# Mutating a minibinder against LolA

The target is the outer membrane lipoprotein carrier protein LolA from Deinococci.

Target sequence: MRYLALLWLLAAPAWAQEYFPQRAGMSWTFDNGQTQTLSGPRELRGQQVMALTHYFQGQPVSEDYLLYTAEGVFLIGRATGGQLFWYDPPLIIYLGERLQVGQGWQSTTQVDGIEITLRADVLGIRGVQTPAGRFNALQIRQQTLTSGGAETVLELFFVPTVGVVRWITEDGTQFDLIEKNF

Starting binder sequence: SVYEEVERALKAIAEEVKKQKNPDDAALSLAVLLKKYKEEIKSEELEYKPKLKISESRNGIVVKYSFEIYEKQ

The predicted pose of the binder on its target:
Amino acid sequence: MRYLALLWLLAAPAWAQEYFPQRAGMSWTFDNGQTQTLSGPRELRGQQVMALTHYFQGQPVSEDYLLYTAEGVFLIGRATGGQLFWYDPPLIIYLGERLQVGQGWQSTTQVDGIEITLRADVLGIRGVQTPAGRFNALQIRQQTLTSGGAETVLELFFVPTVGVVRWITEDGTQFDLIEKNF
Amino acid sequence: SVYEEVERALKAIAEEVKKQKNPDDAALSLAVLLKKYKEEIKSEELEYKPKLKISESRNGIVVKYSFEIYEKQ
Repeated sequence: MRYLALLWLLAAPAWAQEYFPQRAGMSWTFDNGQTQTLSGPRELRGQQVMALTHYFQGQPVSEDYLLYTAEGVFLIGRATGGQLFWYDPPLIIYLGERLQVGQGWQSTTQVDGIEITLRADVLGIRGVQTPAGRFNALQIRQQTLTSGGAETVLELFFVPTVGVVRWITEDGTQFDLIEKNF
Repeated sequence: SVYEEVERALKAIAEEVKKQKNPDDAALSLAVLLKKYKEEIKSEELEYKPKLKISESRNGIVVKYSFEIYEKQ
């Protein structure tokens, strides 16, 4: 059956399954009262996806739908405010590679007729001290632009096998990982 | 004036976006509201280009905005 063979071709290799945390039950808690918890797999629109639920002060506020493949980690949808948003084509969150300083990627999607472009660049490697531990993190500058003139800029500190341990907003506010359950 | 109308609209959008709990939700809210605003406000003589930046602070979502106005070609 050709469908079973196609499903195998989309699966992430073993090293990537470790490098990009993607196991159901994983959770991260940050010093701003946010918790992120993975669940799944869940079948949505004919695809097996993982759901990342964002909690604020214990209450679920939104959910990201993520596709973990050999090509990368993709954002395909988001549930928030009682609404579902589908990113078509998906946004590239991470390339399906061991990330390197100087590497960059870009993707553009449409959401309800609004064009969104995400650009990411690996700027360096930084030692970071957080309540959850000390890490050597990839410093990734992430920029999101929407048609109509909106912009968001973040620096994410990504640790292979762990995930994001810190982010810094454009105005200099820093948020650190305080706990993970794995 | 057109300046006052655009300023009032962007301020209202920013206040609505600030109700969101995280920047990704705020960005989606902003994108939806900007699209609706663009469709509702038209001028035969003038074009405007809003610029909005979303950030996260310890006290919630921060939205900074400005705009430029041009004669239509």

All structures and effects on binding here come from a computational assessment of the predicted interface, not from measurement.

## The helix 2 face and the strand pairing

The first mutant is p.Pro23Leu, and computed binding goes up sharply. Pro23, at the start of the binder's helix 2, has no stable contact with LolA, whereas leucine rests against target Thr152. The longer nonpolar side chain probably fills space that proline cannot reach. Elsewhere, binder Val32 gains contact with target Phe85, while binder Asn22 loses its hydrogen bond to target Ser62. This mutant becomes the working design.

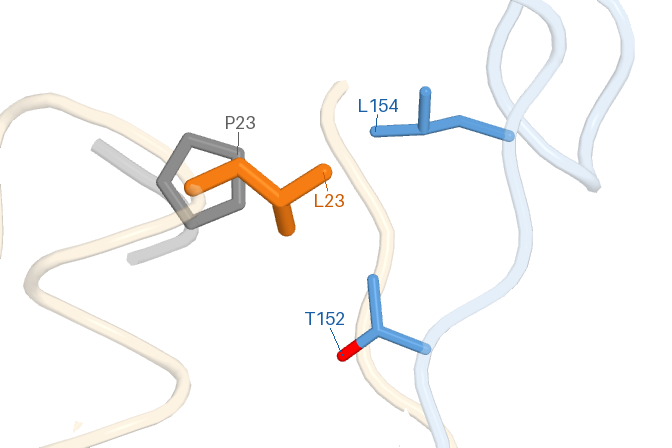
Binder p.Pro23Leu beside target Thr152 and Leu154, with the old side chain gray, the new one orange and target residues blue. These views use one predicted model apiece and draw its polar contacts as dashes; a bond that most other predictions lack is treated as absent in the text.

With p.Leu23His/p.Leu28Lys, the design is expected to be a much weaker binder. In the working design, Leu23 lies against target Thr152, and Leu28 against target Arg78 and Phe85. The mutant cannot be placed reliably, so its contacts are unknown. Lost hydrophobic packing and a positive charge near target Arg78 are plausible causes, but neither mutation is tested alone. Both leucines stay.

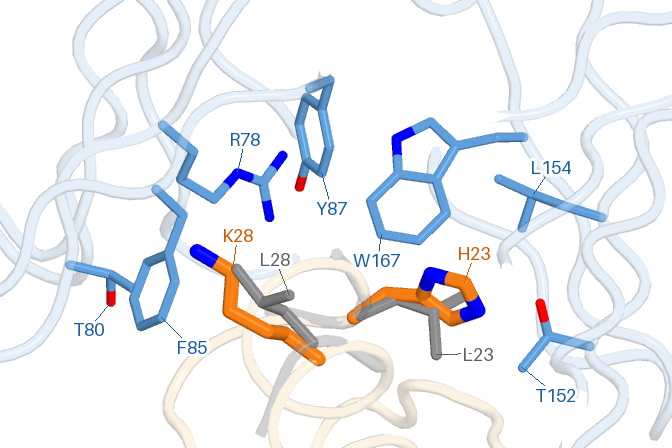
Binder p.Leu23His/p.Leu28Lys with target Arg78, Thr80, Phe85, Tyr87, Thr152, Leu154 and Trp167.

Next comes p.Ala31Trp/p.Ile54Arg, and computed binding goes down steeply. Binder Ala31 fits against target Ile114 and Thr146, while Ile54, in the binder's strand 1, pairs its backbone with that of target Glu151. Again there is no trustworthy bound structure. Tryptophan may be too bulky, or arginine may disturb the strand pairing; the effects cannot be separated, and neither mutation is kept.

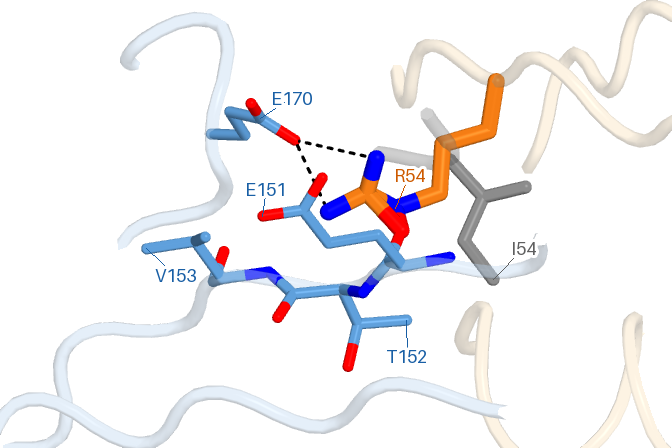
Binder p.Ile54Arg with target Glu151, Thr152, Val153 and Glu170.

## Polar side chains on strand 1 and helix 2

The mutation p.Lys53Arg leaves computed binding about the same. Either side chain lies along target Glu151 and forms salt bridges with it and with target Glu170. This acidic patch appears to accept either positive group, and the working design keeps Lys53.

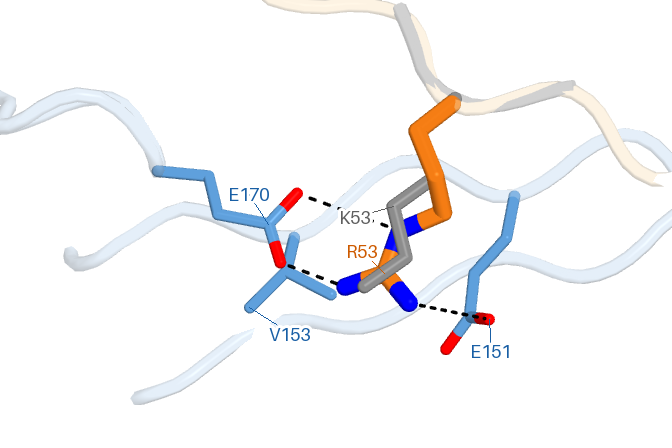
Binder p.Lys53Arg with target Glu151, Val153 and Glu170.

Further along the strand, p.Glu56Gln is expected to bind about as well as the working design. Glutamate hydrogen-bonds to target Asn32, Gln34 and Trp167. Glutamine loses these bonds but retains the backbone hydrogen bond to target Thr169 and the contact with target Phe175. The lost bonds may do little more than repay the cost of taking a carboxylate out of water. Glu56 stays.

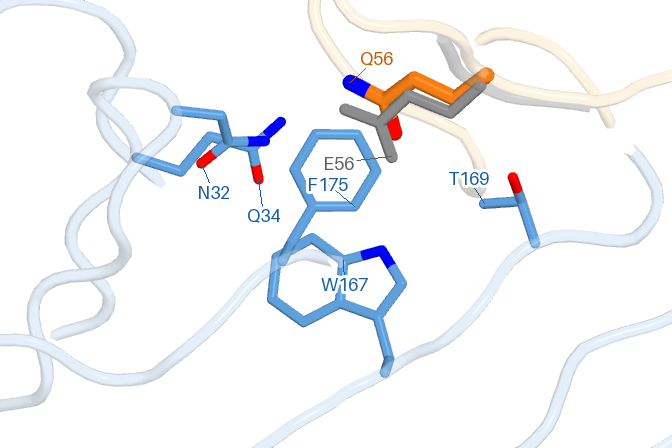
Binder p.Glu56Gln with target Asn32, Gln34, Trp167, Thr169 and Phe175.

On helix 2, p.Asp25Glu makes computed binding go down. Aspartate hydrogen-bonds to target Ser62 and Thr80 and forms a salt bridge with target Arg78. Of these bonds, glutamate keeps only the one to Thr80, and it leans against target Val61 and Ser62. The charge is unchanged, so the extra methylene probably moves the carboxylate out of position. The mutation is dropped.

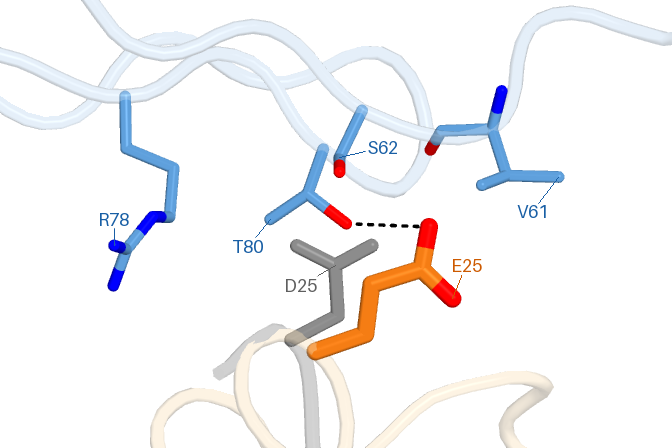
Binder p.Asp25Glu with target Val61, Ser62, Arg78 and Thr80.

At the same position, p.Asp25Leu is expected to give a far weaker binder. Leucine touches target Val61, Ser62 and Thr80 but makes none of aspartate's polar bonds, and binder Glu56 also loses its bond to target Gln34. Taken with the glutamate mutant, this suggests that the penalty grows as the polar network is dismantled, and that packing cannot replace it. Asp25 is retained.

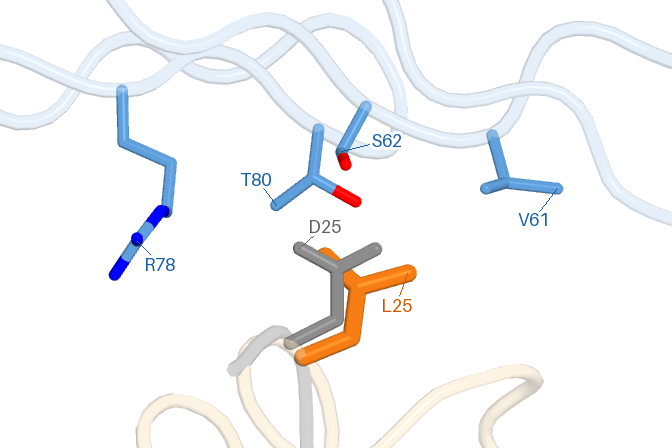
Binder p.Asp25Leu with target Val61, Ser62, Arg78 and Thr80.

With p.Lys35Ser, later in helix 2, computed binding holds steady. Serine gives up lysine's hydrogen bond to the backbone of target Asp112 but still touches target Ile114, and binder Lys38 settles against target Gly148. A bond from a flexible lysine tip may be worth little here. The working design is unchanged.

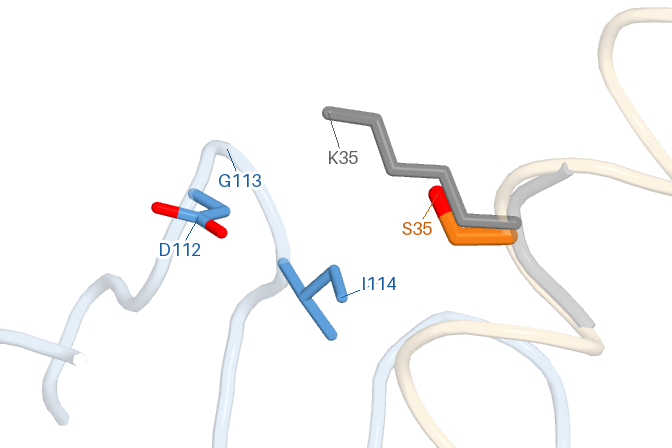
Binder p.Lys35Ser with target Asp112, Gly113 and Ile114.

Back on strand 1, p.Glu56Ile makes no clear difference to computed binding. Like glutamine, isoleucine loses the bonds to target Asn32, Gln34 and Trp167 while preserving the backbone bond to target Thr169 and packing against target Phe175. Binder Lys21 gains a backbone hydrogen bond to target Gln34. The contacts shared by all three residues may matter more than charge. Glu56 again stays.

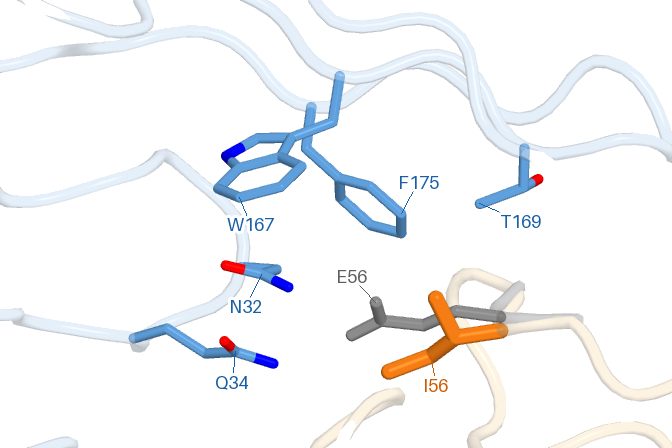
Binder p.Glu56Ile with target Asn32, Gln34, Trp167, Thr169 and Phe175.

## Around the target's Gly148 turn

The mutant p.Pro50Phe, in strand 1, is expected to be a stronger binder. The contacts do not explain why: both residues only graze target Gly148 and Gly149, and binder Lys53 stops packing against target Glu151. Proline lacks a backbone NH and suits strands poorly, so phenylalanine may steady the strand that pairs with LolA. Phe50 joins the working design.

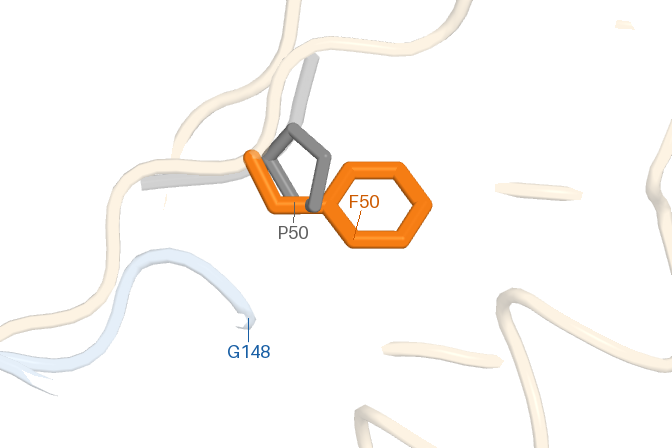
Binder p.Pro50Phe with target Gly148.

When p.Leu30Trp is added on helix 2, computed binding goes down. Leucine sits against target Ala150, whereas tryptophan lies on target Gly148 and hydrogen-bonds to its backbone. Binder Asn22 gains hydrogen bonds, but binder Ala31 and Lys35 lose their packing against target Thr146 and Ile114, respectively. The large ring seems to shift how the helix sits, and it is not kept.

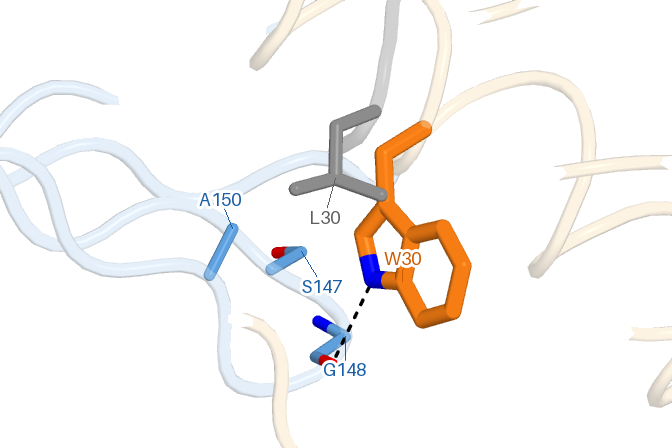
Binder p.Leu30Trp with target Ser147, Gly148 and Ala150.

For p.Lys38Leu, computed binding is essentially unchanged. This helix 2 lysine only brushes target Ser147 and Gly148, and leucine brushes Gly148 alone. The position is probably too peripheral for a hydrophobic side chain to bury much surface, and Lys38 remains.

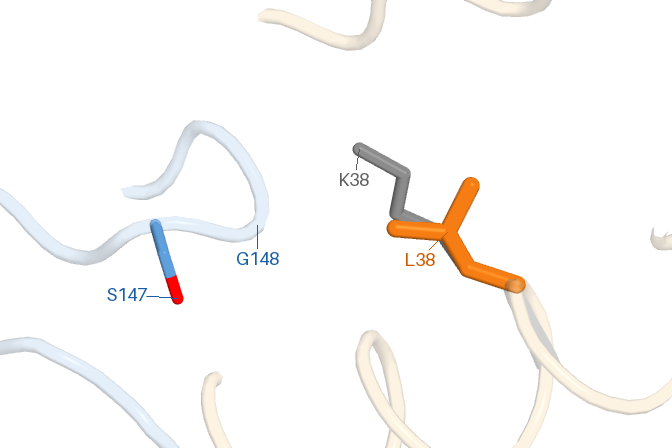
Binder p.Lys38Leu with target Ser147 and Gly148.

The mutation p.Phe50Asn is expected to make a weaker binder. Asparagine, like phenylalanine, hardly reaches target Gly148 and Gly149. The changes appear on helix 2, where binder Leu30 and Ala31 lose contact with target Ala150 and Ile114, respectively, and binder Leu34 moves onto target Gly149 and Ala150. Asparagine and proline are both poorer strand formers and less hydrophobic than phenylalanine, which would fit an indirect effect through the binder's fold. Phe50 stays.

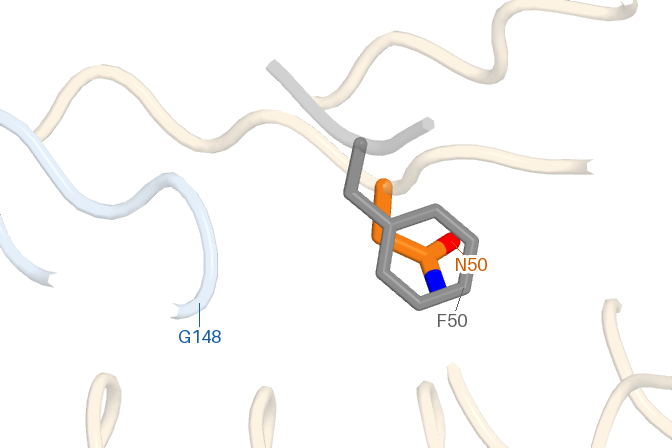
Binder p.Phe50Asn with target Gly148.

With p.Ala27Leu/p.Leu30Ala, computed binding goes up. The pair moves a leucine back by about one helical turn. Binder Ala27 scarcely reaches target Thr152, but Leu27 spreads across target Thr144, Thr146, Ala150, Glu151 and Thr152, a surface whose methyl groups suit an aliphatic side chain. Binder Ala30 keeps only a trace of the old contact with target Ala150.

Elsewhere, binder Asn22 gains hydrogen bonds to target Ser62 and Arg78, while binder Asp24 and Lys53 lose salt bridges to target Arg78 and Glu151, respectively. Better-placed bulk is a likely explanation, though neither mutation is tested alone. Both enter the working design.

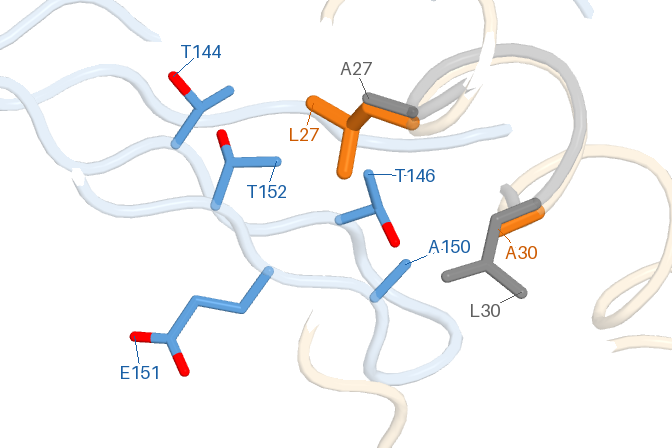
Binder p.Ala27Leu/p.Leu30Ala with target Thr144, Thr146, Ala150, Glu151 and Thr152.

## Loops and nearby polar contacts

Reversing a charge in the loop after strand 1, p.Arg58Glu leaves computed binding about level. Arginine forms a salt bridge with target Asp31, hydrogen-bonds to the backbones of target Asp31 and Gln174, and lies against target Thr173 and Phe175. Glutamate retains only the Thr173 contact. Either these interactions contribute little, or gains such as a bond from binder Ser55 to the backbone of target Asp171 offset them. Arg58 is kept.

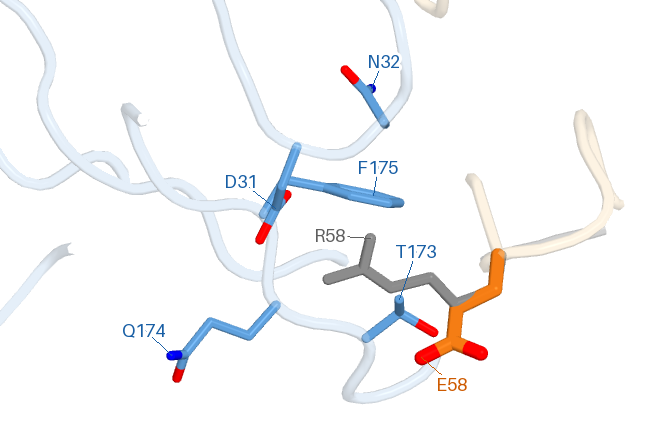
Binder p.Arg58Glu with target Asp31, Asn32, Thr173, Gln174 and Phe175.

The p.Lys35Asn mutant is expected to be neither a stronger nor a weaker binder. Asparagine still touches target Ile114 but loses the contact with target Gly113 and the bond to the backbone of target Asp112. As with serine, that bond looks dispensable. Lys35 stays in place.

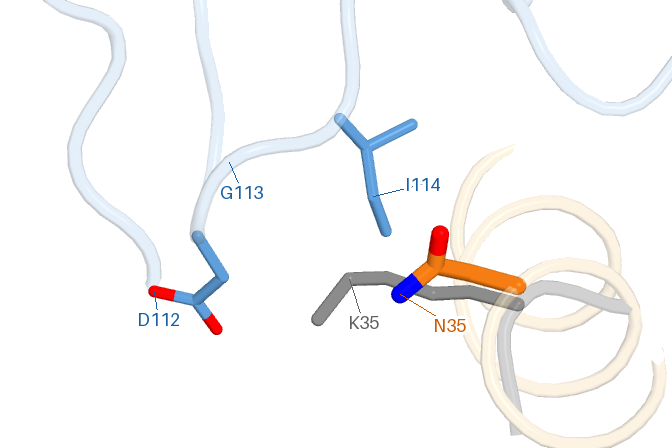
Binder p.Lys35Asn with target Asp112, Gly113 and Ile114.

After p.Ser55Lys, in strand 1, computed binding is much as before. Serine's hydrogen bond to target Thr169 disappears, and lysine only skims target Glu170 without forming a salt bridge. Merely placing opposite charges near each other seems to earn little, and Ser55 is retained.

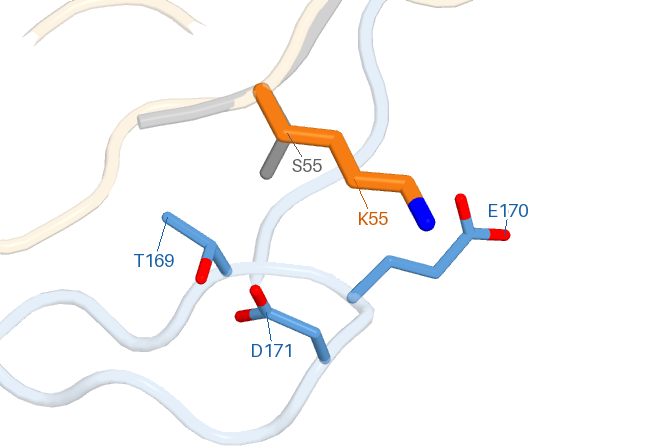
Binder p.Ser55Lys with target Thr169, Glu170 and Asp171.

In the loop before helix 2, p.Asn22Gln has no evident effect on computed binding. Asparagine hydrogen-bonds to target Ser62 and Arg78, whereas the longer glutamine rests against target His54. The new packing may compensate, or the bonds may add little because binder Asp25 already engages the same partners. The mutation is not carried forward.

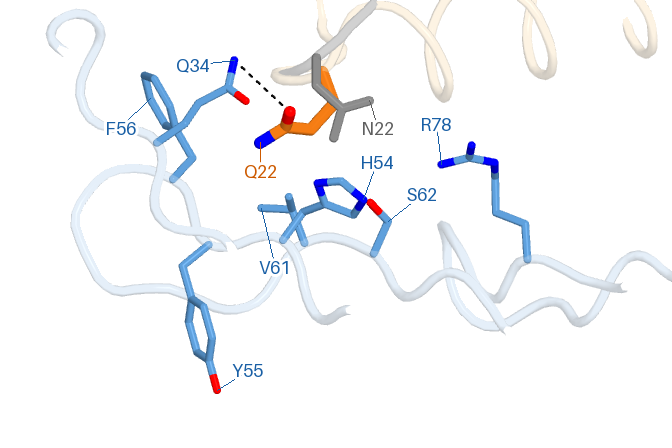
Binder p.Asn22Gln with target Gln34, His54, Tyr55, Phe56, Val61, Ser62 and Arg78.

## The whole interface

The best design in the series carries p.Pro23Leu/p.Ala27Leu/p.Leu30Ala/p.Pro50Phe. Its interface is predicted with confidence, and it is expected to be a much stronger binder than the starting design.

Final binder sequence: SVYEEVERALKAIAEEVKKQKNLDDALLSAAVLLKKYKEEIKSEELEYKFKLKISESRNGIVVKYSFEIYEKQ

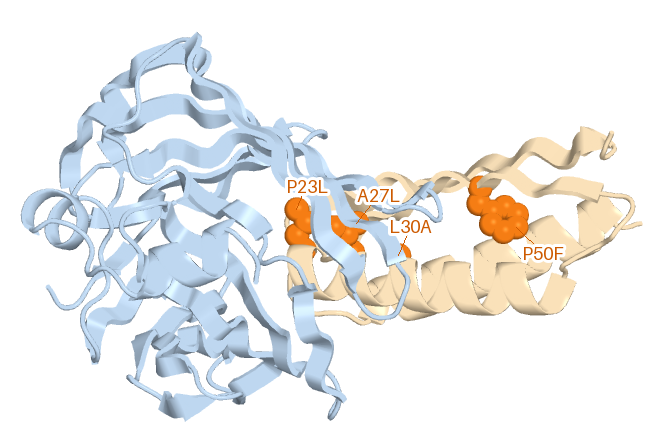
The final complex, with LolA pale blue, the binder pale orange and the side chains that differ from the start as orange spheres.

Against LolA, the predictions favor a binder helix with a well-fitted nonpolar face. Leu23 covers target Thr152 and Leu154, and Leu27, combined with a small residue at binder position 30, covers the surface around target Thr144 and Ala150. Binder Leu28 and Val32 meet target Phe85, and binder Ala31 fits against target Ile114 and Thr146. The clearest polar preference is aspartate at binder position 25, facing target Ser62, Arg78 and Thr80.

Beside the helix, the favored design pairs the backbone of its Leu52 and Ile54 with target Gly149 and Glu151, and has phenylalanine rather than proline or asparagine at position 50. Binder positions 22, 35, 38, 53, 55, 56 and 58 tolerate the substitutions tried, even where hydrogen bonds are lost.

On the binder, the predictions argue against proline at 23, a longer or nonpolar side chain at 25, and tryptophan at 30. They also disfavor histidine at 23 combined with lysine at 28, and tryptophan at 31 combined with arginine at 54.